How does a small helical protein hold on to a surface built largely from loops, where greasy side chains lie among polar and charged ones? Covering nonpolar groups is generally favorable, but a polar group that loses its water needs a new partner. That is the problem this site on a DUF1831 domain-containing protein poses for an 89-residue minibinder. All structures and binding effects described here are computed predictions, not laboratory measurements.

The target sequence is: MTKIVVQGMNGEMSVDDDKIKIKHTAPLFPGKREVTLDIHSLQAVVYKKAHILITGFLKLVPKGDNPMLYQTASLHQMGKDELAIVLRAFENTNPKDAEHFYNYVVGRLNQIKAAENNQL

The starting binder is: MTEEEAIKAWELILKSKDPYDQLVIAIGYKETGVSFEELSKELKKVPKNKEEKFKWLEKKLKEEGVDELQIFFAMQMLKEGFDYLDKQQ

This is the structural model for those sequences.
């Protein structure tokens, strides 16, 4: 059983098995502040690593969306997105947690994709 | 601000005589485009404590028309940067 929690600047994103929860804590967040989804509903995750003075993000991309739209997304765009969190930039445990979350969810997506292909 | 510019800015912050002030100035420049020289002059008039520097930066960003969400992220970055610098002692 795996639970990974990523604390961002505007909220928190967590995964437990195949269930992902997103909570937004930023003031005046325009979207739904809590979202729960299953990894099976996703096609991709976009991860922009945070650096000092440069914000990163994690963006969940549902089936039917286009992950290429988020490769160069702005802080303003991601800060309002219900399925994204803006990452903390400075050296601490949070950058490792974001990479861990990304690797775990991508790994599960690859397993799901392989299982679906085997059922053909 | 490009990743290369940010890396260079951070290296200069760490080498500076007052990395706390330089971080405030760097964030102010990133968000507003107001020159380092102008921001530095204004910041020298602010009392030397973190609370007053937070207040100054937030006010400056509002005066320059930075939107409220962008200000929120900038202030979070300043807090995280100050916390990081404290740990470097």
């Amino acid at each position: 059983m795996t639970k990974i929690v990523v604390q961002g600047m505007n909220g928190e994103m967590s995964v437990d098995d195949d269930k992902i929860k997103i909570k937004h804590t930023a003031p005046l967040f325009p979207g739904k502040r809590e979202v729960t989804l299953d990894i099976h509903s996703l096609q991709a995750v976009v991860y922009k690593k945070a650096h000092i003075l440069i914000t990163g993000f994690l963006k969940l991309v549902p089936k039917g969306d286009n992950p290429m739209l988020y490769q160069t997304a702005s802080l303003h765009q991601m800060g309002k997105d219900e399925l994204a969190i803006v990452l903390r930039a400075f050296e601490n445990t949070n950058p490792k947690d974001a990479e861990h979350f990304y690797n775990y969810v991508v790994g599960r997506l690859n397993q799901i994709k392989a299982a679906e292909n085997n059922q053909l | 601000m490009t990743e290369e510019e940010a890396i260079k800015a951070w290296e200069l912050i760490l080498k500076s005589k007052d990395p706390y002030d330089q971080l405030v100035i760097a964030i102010g420049y990133k968000e507003t485009g107001v020159s380092f020289e102008e921001l530095s002059k204004e910041l020298k008039k602010v009392p030397k404590n973190k609370e007053e520097k937070f207040k100054w930066l937030e006010k400056k960003l509002k005066e320059e028309g930075v939107d409220e969400l962008q200000i929120f992220f900038a202030m979070q970055m300043l807090k995280e940067g100050f916390d990081y610098l404290d740990k470097q002692q």

The binder's N-terminus and helices 1 and 2 gather around the target loop from His51 to Ile54. Binder helix 5 runs from target His76, past Met9, to Arg88 and Phe90. Each mutant carries a binder edit made on the best design so far.

Assuming the binder acquires p.Met77Glu, the complex is predicted to be less stable. In binder helix 5, Met77 lies against target Met9 and Leu53. Glutamate keeps the Leu53 contact and adds a hydrogen bond to its backbone, but lets go of Met9. The bond probably cannot repay the cost of placing a charge among nonpolar neighbors, and methionine stays.

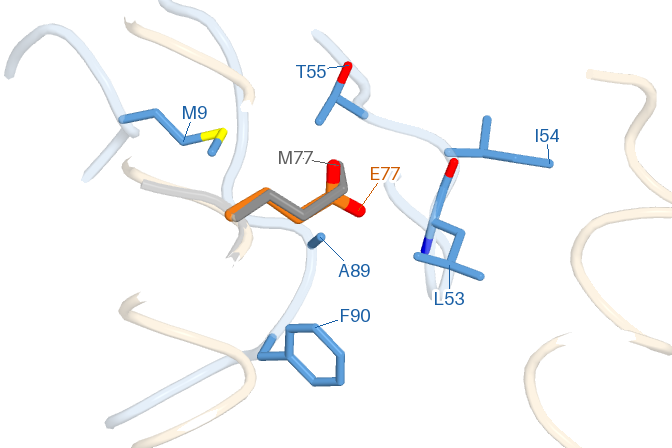
The edit p.Met77Glu near target Met9 and Leu53, with the old side chain gray, the new one orange and target residues blue. Dashes in these pictures mark polar contacts in a single prediction; the text goes by what most predictions agree on, which may be fewer bonds.

The mutant with p.Glu64Lys is predicted to bind about as well as the best design so far. Neither side chain at this position in binder helix 4 makes lasting contact with the target, which may be why even a charge reversal matters little. The edit is not kept.

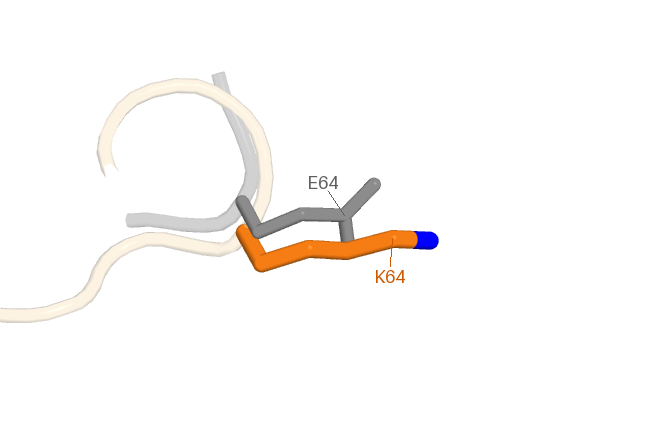
The edit p.Glu64Lys, with no target residue near enough to draw.

Following p.Glu80Asp, the binder is predicted to bind more strongly. Glu80, in binder helix 5, forms a salt bridge with target Arg88, touches Phe90 and hydrogen-bonds to the Ala89 backbone. Aspartate gives up that hydrogen bond, keeps the salt bridge and the Phe90 contact, and meets target Thr93. Being one methylene shorter, it may hold its charge in place with less loss of flexibility. The edit is carried forward.

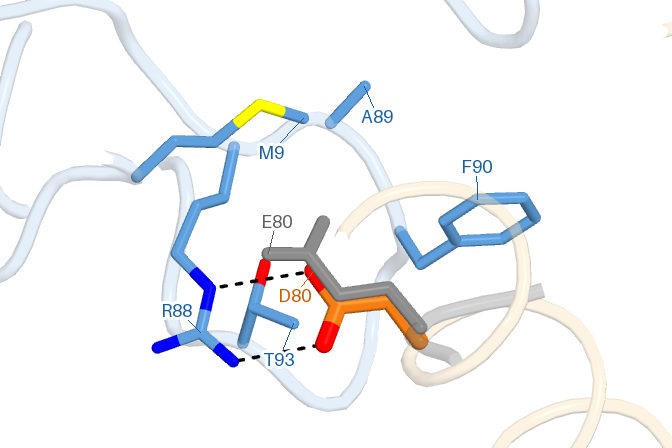
The edit p.Glu80Asp with target Arg88, Ala89, Phe90 and Thr93.

The edit p.Gln70Leu is expected to strengthen the complex. Gln70 of binder helix 5 rests against target His76, whereas leucine reaches Leu75 as well. Farther along, binder Tyr84 shifts from target Glu91 to Asn92. A plausible reason for the gain is that leucine covers nonpolar surface without taking an amide out of water. This edit joins p.Glu80Asp.

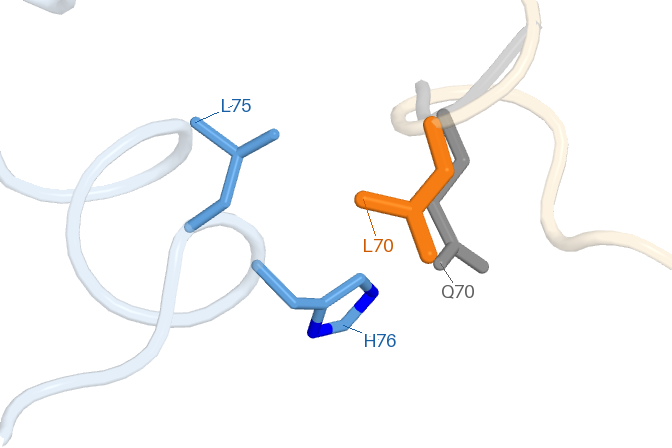
The edit p.Gln70Leu beside target Leu75 and His76.

If the binder acquires p.Asp80Tyr, the modelled complex is less stable. Tyrosine lies against target Arg88 and Phe90 and hydrogen-bonds to the arginine, but the salt bridge and the Thr93 contact disappear. Binder Tyr84 also leaves target Asn92. A neutral hydrogen bond seems a poor substitute for a charge pair here, so aspartate remains.

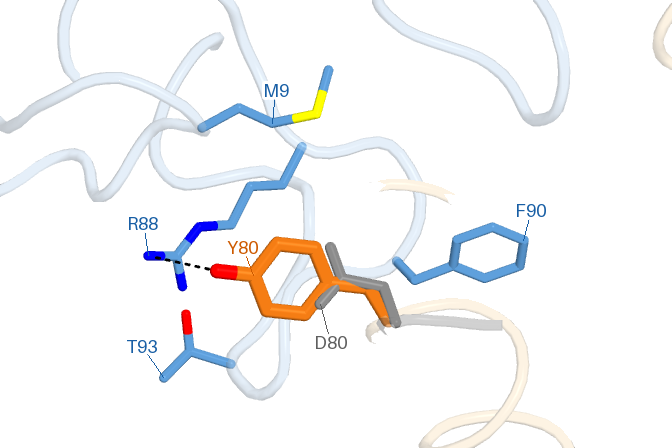
The edit p.Asp80Tyr with target Arg88, Phe90 and Thr93.

With p.Leu69Gly, the mutant is a far weaker predicted binder than the best design so far. Leu69, in binder helix 5, covers target His76, Gly79 and Lys80, while glycine only grazes Leu28. Binder Met77 gains target Phe90, and binder Asp80 loses target Thr93. Removing the side chain likely leaves the target helix uncovered, and glycine may also loosen the binder's own helix. Leucine is retained.

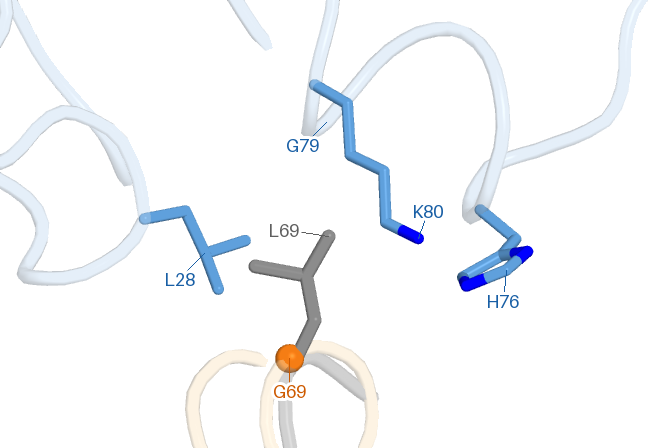
The edit p.Leu69Gly with target Leu28, His76, Gly79 and Lys80.

Following p.Met77Glu, now in a binder carrying Leu70 and Asp80, predicted binding is weaker. Glutamate again trades the contact with target Met9 for a hydrogen bond to the Leu53 backbone. Binder Ala6 newly touches target Leu53, but this apparently does not offset replacing a nonpolar side chain with a charged one. The edit is dropped.

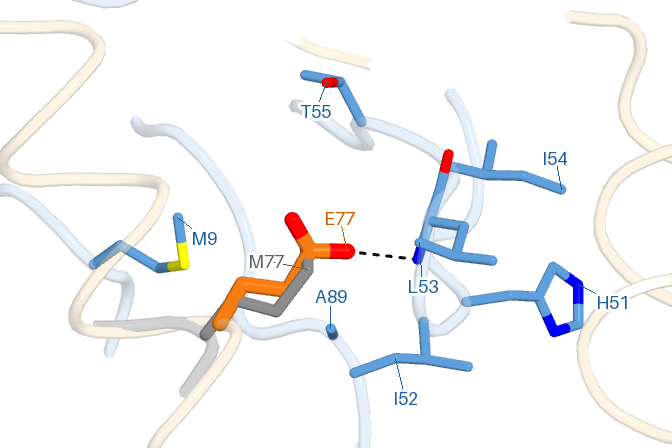
The edit p.Met77Glu near target Met9 and the loop around Leu53.

The edit p.Ala6Glu is expected to weaken the complex. Both side chains touch target Ile54 from binder helix 1, so the changes lie nearby: binder Met1 and Ala26 lose target Leu53, while binder Lys30 gains a hydrogen bond to its backbone. The larger, charged residue may disturb how this greasy loop sits against the binder. Alanine stays.

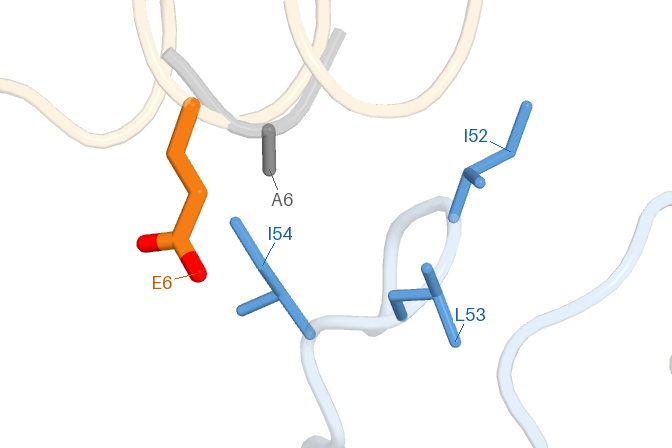
The edit p.Ala6Glu beside target Ile52, Leu53 and Ile54.

Assuming the binder takes on p.Phe73Tyr, the complex is predicted to be far less stable. Phe73 of binder helix 5 nestles among target Met9, Asn10, Leu75, Gly79 and Val86. Tyrosine keeps these neighbors and hydrogen-bonds to Asn10 and the Gly79 backbone. However, binder Asp67 loses its hydrogen bond to target His76, binder Leu69 leaves that histidine, and binder Asp80 leaves target Thr93. Making room for the hydroxyl may displace the helix, so new bonds must be weighed against losses elsewhere. Phenylalanine is retained.

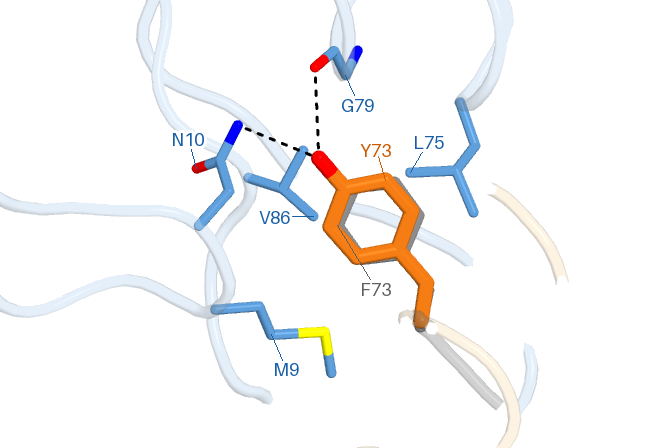
The edit p.Phe73Tyr among target Met9, Asn10, Leu75, Gly79 and Val86.

The mutant with p.Asp80Gln is computed to bind more weakly than the best design so far. Glutamine rests against target Arg88 and Phe90 but misses Thr93, and its neutral amide cannot form a salt bridge. As with tyrosine, the missing charge is the likely cause, and the edit is set aside.

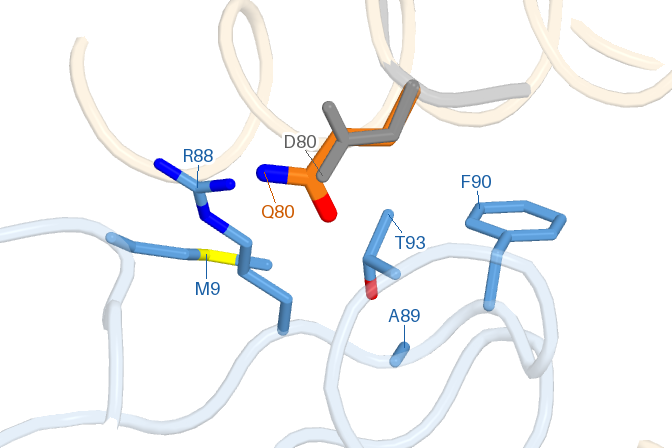
The edit p.Asp80Gln with target Arg88, Phe90 and Thr93.

Following p.Asp80Ser, the binder is predicted to bind much more weakly. Serine touches only target Phe90. Binder Ala26 also loses target Leu53, and binder Tyr84 loses target Asn92. Tyrosine and glutamine at least stay in contact with target Arg88, so losing both charge and reach may explain the larger penalty. Aspartate stays.

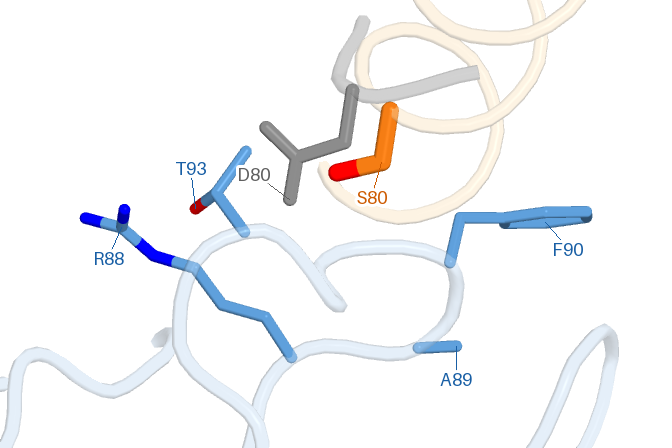
The edit p.Asp80Ser with target Arg88, Ala89, Phe90 and Thr93.

The edit p.Gln76Glu is expected to strengthen the complex. In binder helix 5, glutamate preserves glutamine's contact with target Met9 and adds a salt bridge to Arg88, against which binder Asp80 now also rests. Binder Met1 gains target Ile54, and binder Lys30 hydrogen-bonds to the target Leu53 backbone. The benefit probably comes from giving the arginine another acidic partner with almost no change in shape. The edit is carried forward.

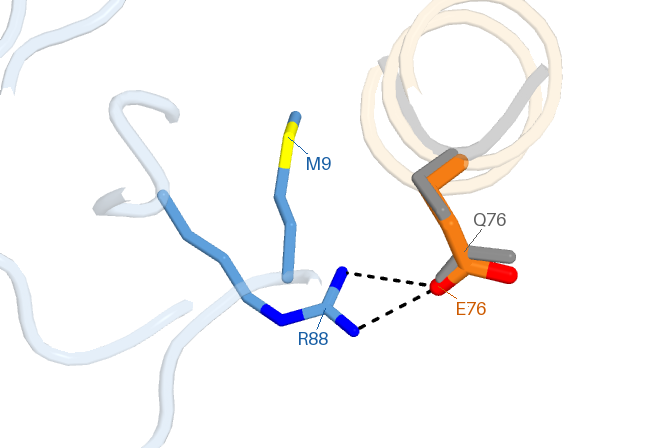
The edit p.Gln76Glu beside target Met9 and Arg88.

If this updated binder acquires p.Met77Glu, the modelled complex is less stable. Here methionine touches only target Leu53, and glutamate keeps that contact while bonding to its backbone. Binder Asp80 loses target Thr93. Losing target Met9 therefore cannot explain every result at this position, and the cost of stripping water from a carboxylate is the more consistent inference. Methionine remains.

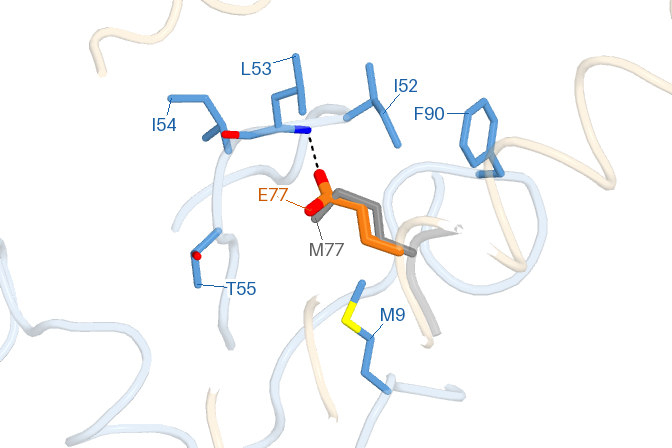
The edit p.Met77Glu near target Met9, Leu53 and Phe90.

With p.Glu68Arg, the mutant is a weaker predicted binder than the best design so far. Glu68, early in binder helix 5, only brushes target Leu28, and arginine finds no lasting partner on the target. The contacts do not readily explain the result, and the edit is not kept.

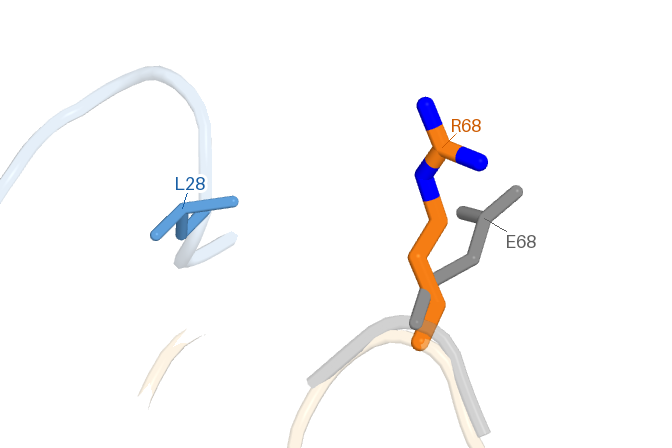
The edit p.Glu68Arg near target Leu28.

Following p.Phe72Lys, the binder is expected to bind far more weakly. The ring of Phe72, in binder helix 5, lies on target Ala26 and Pro27, whereas lysine settles on no target residue. Binder Met1 and Ala26 also lose their hold on the target loop around Leu53. Aromatic rings pair well with proline, and a flexible, charged chain presumably cannot supply the same flat surface. Phenylalanine stays.

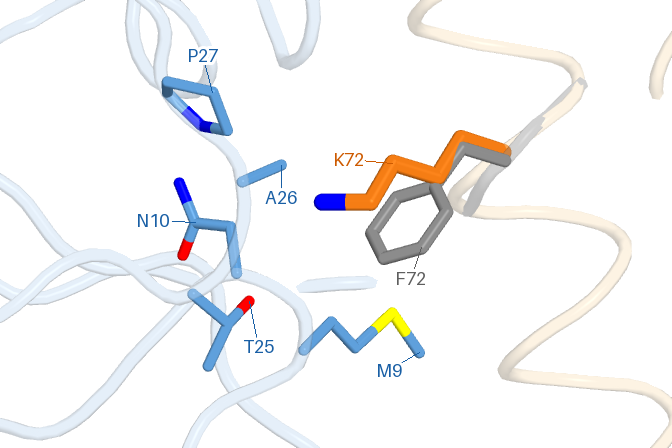
The edit p.Phe72Lys with target Thr25, Ala26 and Pro27.

The edit p.Phe73Lys is expected to weaken the complex greatly. Of the target residues surrounding the ring, lysine retains only Leu75. Binder Leu69, Glu76 and Asp80 also lose close packing with target His76, Met9 and Arg88, respectively. Together with the tyrosine mutant, this suggests a pocket that prefers a plain nonpolar ring and helps seat the whole helix. The edit is discarded.

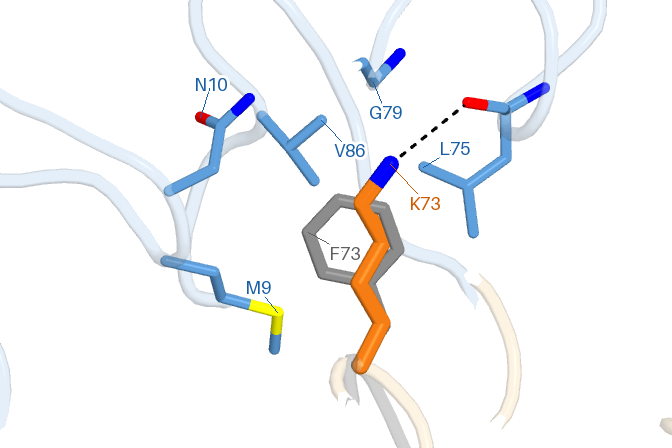
The edit p.Phe73Lys among target Met9, Asn10, Leu75, Gly79 and Val86.

Assuming the binder acquires p.Leu23Val, the complex is predicted to be much less stable. Leu23 of binder helix 2 just skims target Leu53, and valine has no lasting target contact. Binder Lys30 loses its hydrogen bond to the target Leu53 backbone, while binder Asp80 and Tyr84 leave target Thr93 and Asn92. So faint a direct contact hardly explains the drop; the shorter, beta-branched valine may upset the binder's internal packing. Leucine is retained.

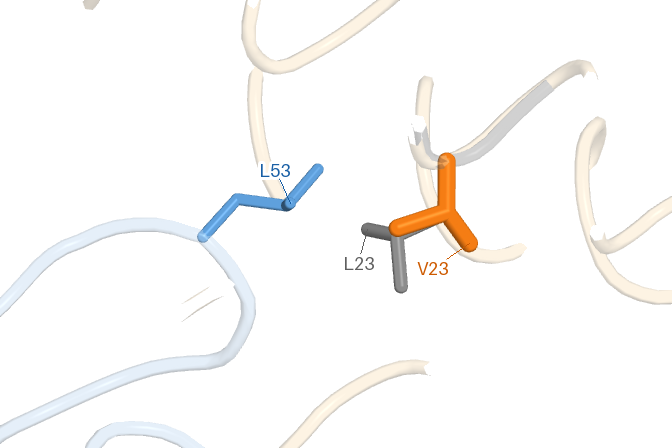
The edit p.Leu23Val near target Leu53.

The best design overall combines p.Gln70Leu, p.Gln76Glu and p.Glu80Asp. It is predicted to bind far better than the starting binder, and its interface is modelled with confidence.

Its sequence is: MTEEEAIKAWELILKSKDPYDQLVIAIGYKETGVSFEELSKELKKVPKNKEEKFKWLEKKLKEEGVDELLIFFAMEMLKDGFDYLDKQQ

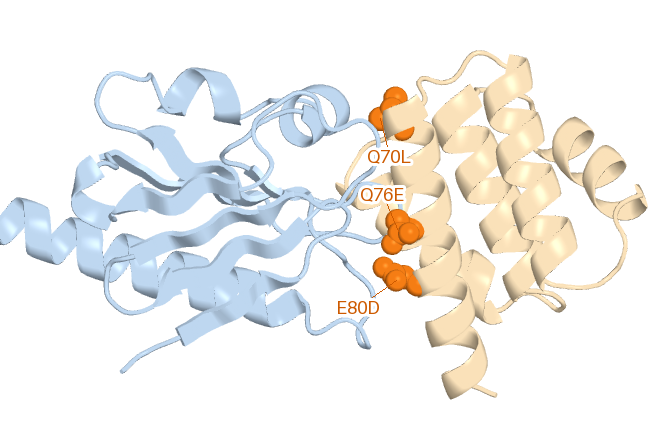
The whole final complex, with the target pale blue, the binder pale orange and side chains that differ from the start as orange spheres.

Against this target, the predictions favor a binder whose helix 5 presents nonpolar side chains alongside well-placed acids. Binder Phe73 fills the pocket around target Met9, Leu75 and Val86, and binder Phe72 covers target Ala26 and Pro27. Binder Leu69 and Leu70 lie against the target helix around His76, while binder Met77 meets target Leu53. Target Arg88 is best served by glutamate at binder position 76 and the shorter aspartate at 80. Near the target's Leu53 loop, the predictions favor keeping the binder's small Ala6 and its Leu23.

They disfavor charge at binder positions 6, 72, 73 and 77, neutral replacements at 80, glycine at 69, arginine at 68, valine at 23 and even an added hydroxyl at 73. In these models, an extra hydrogen bond does not rescue a polar group in a greasy spot, while an added charge pays where the target offers an opposite one.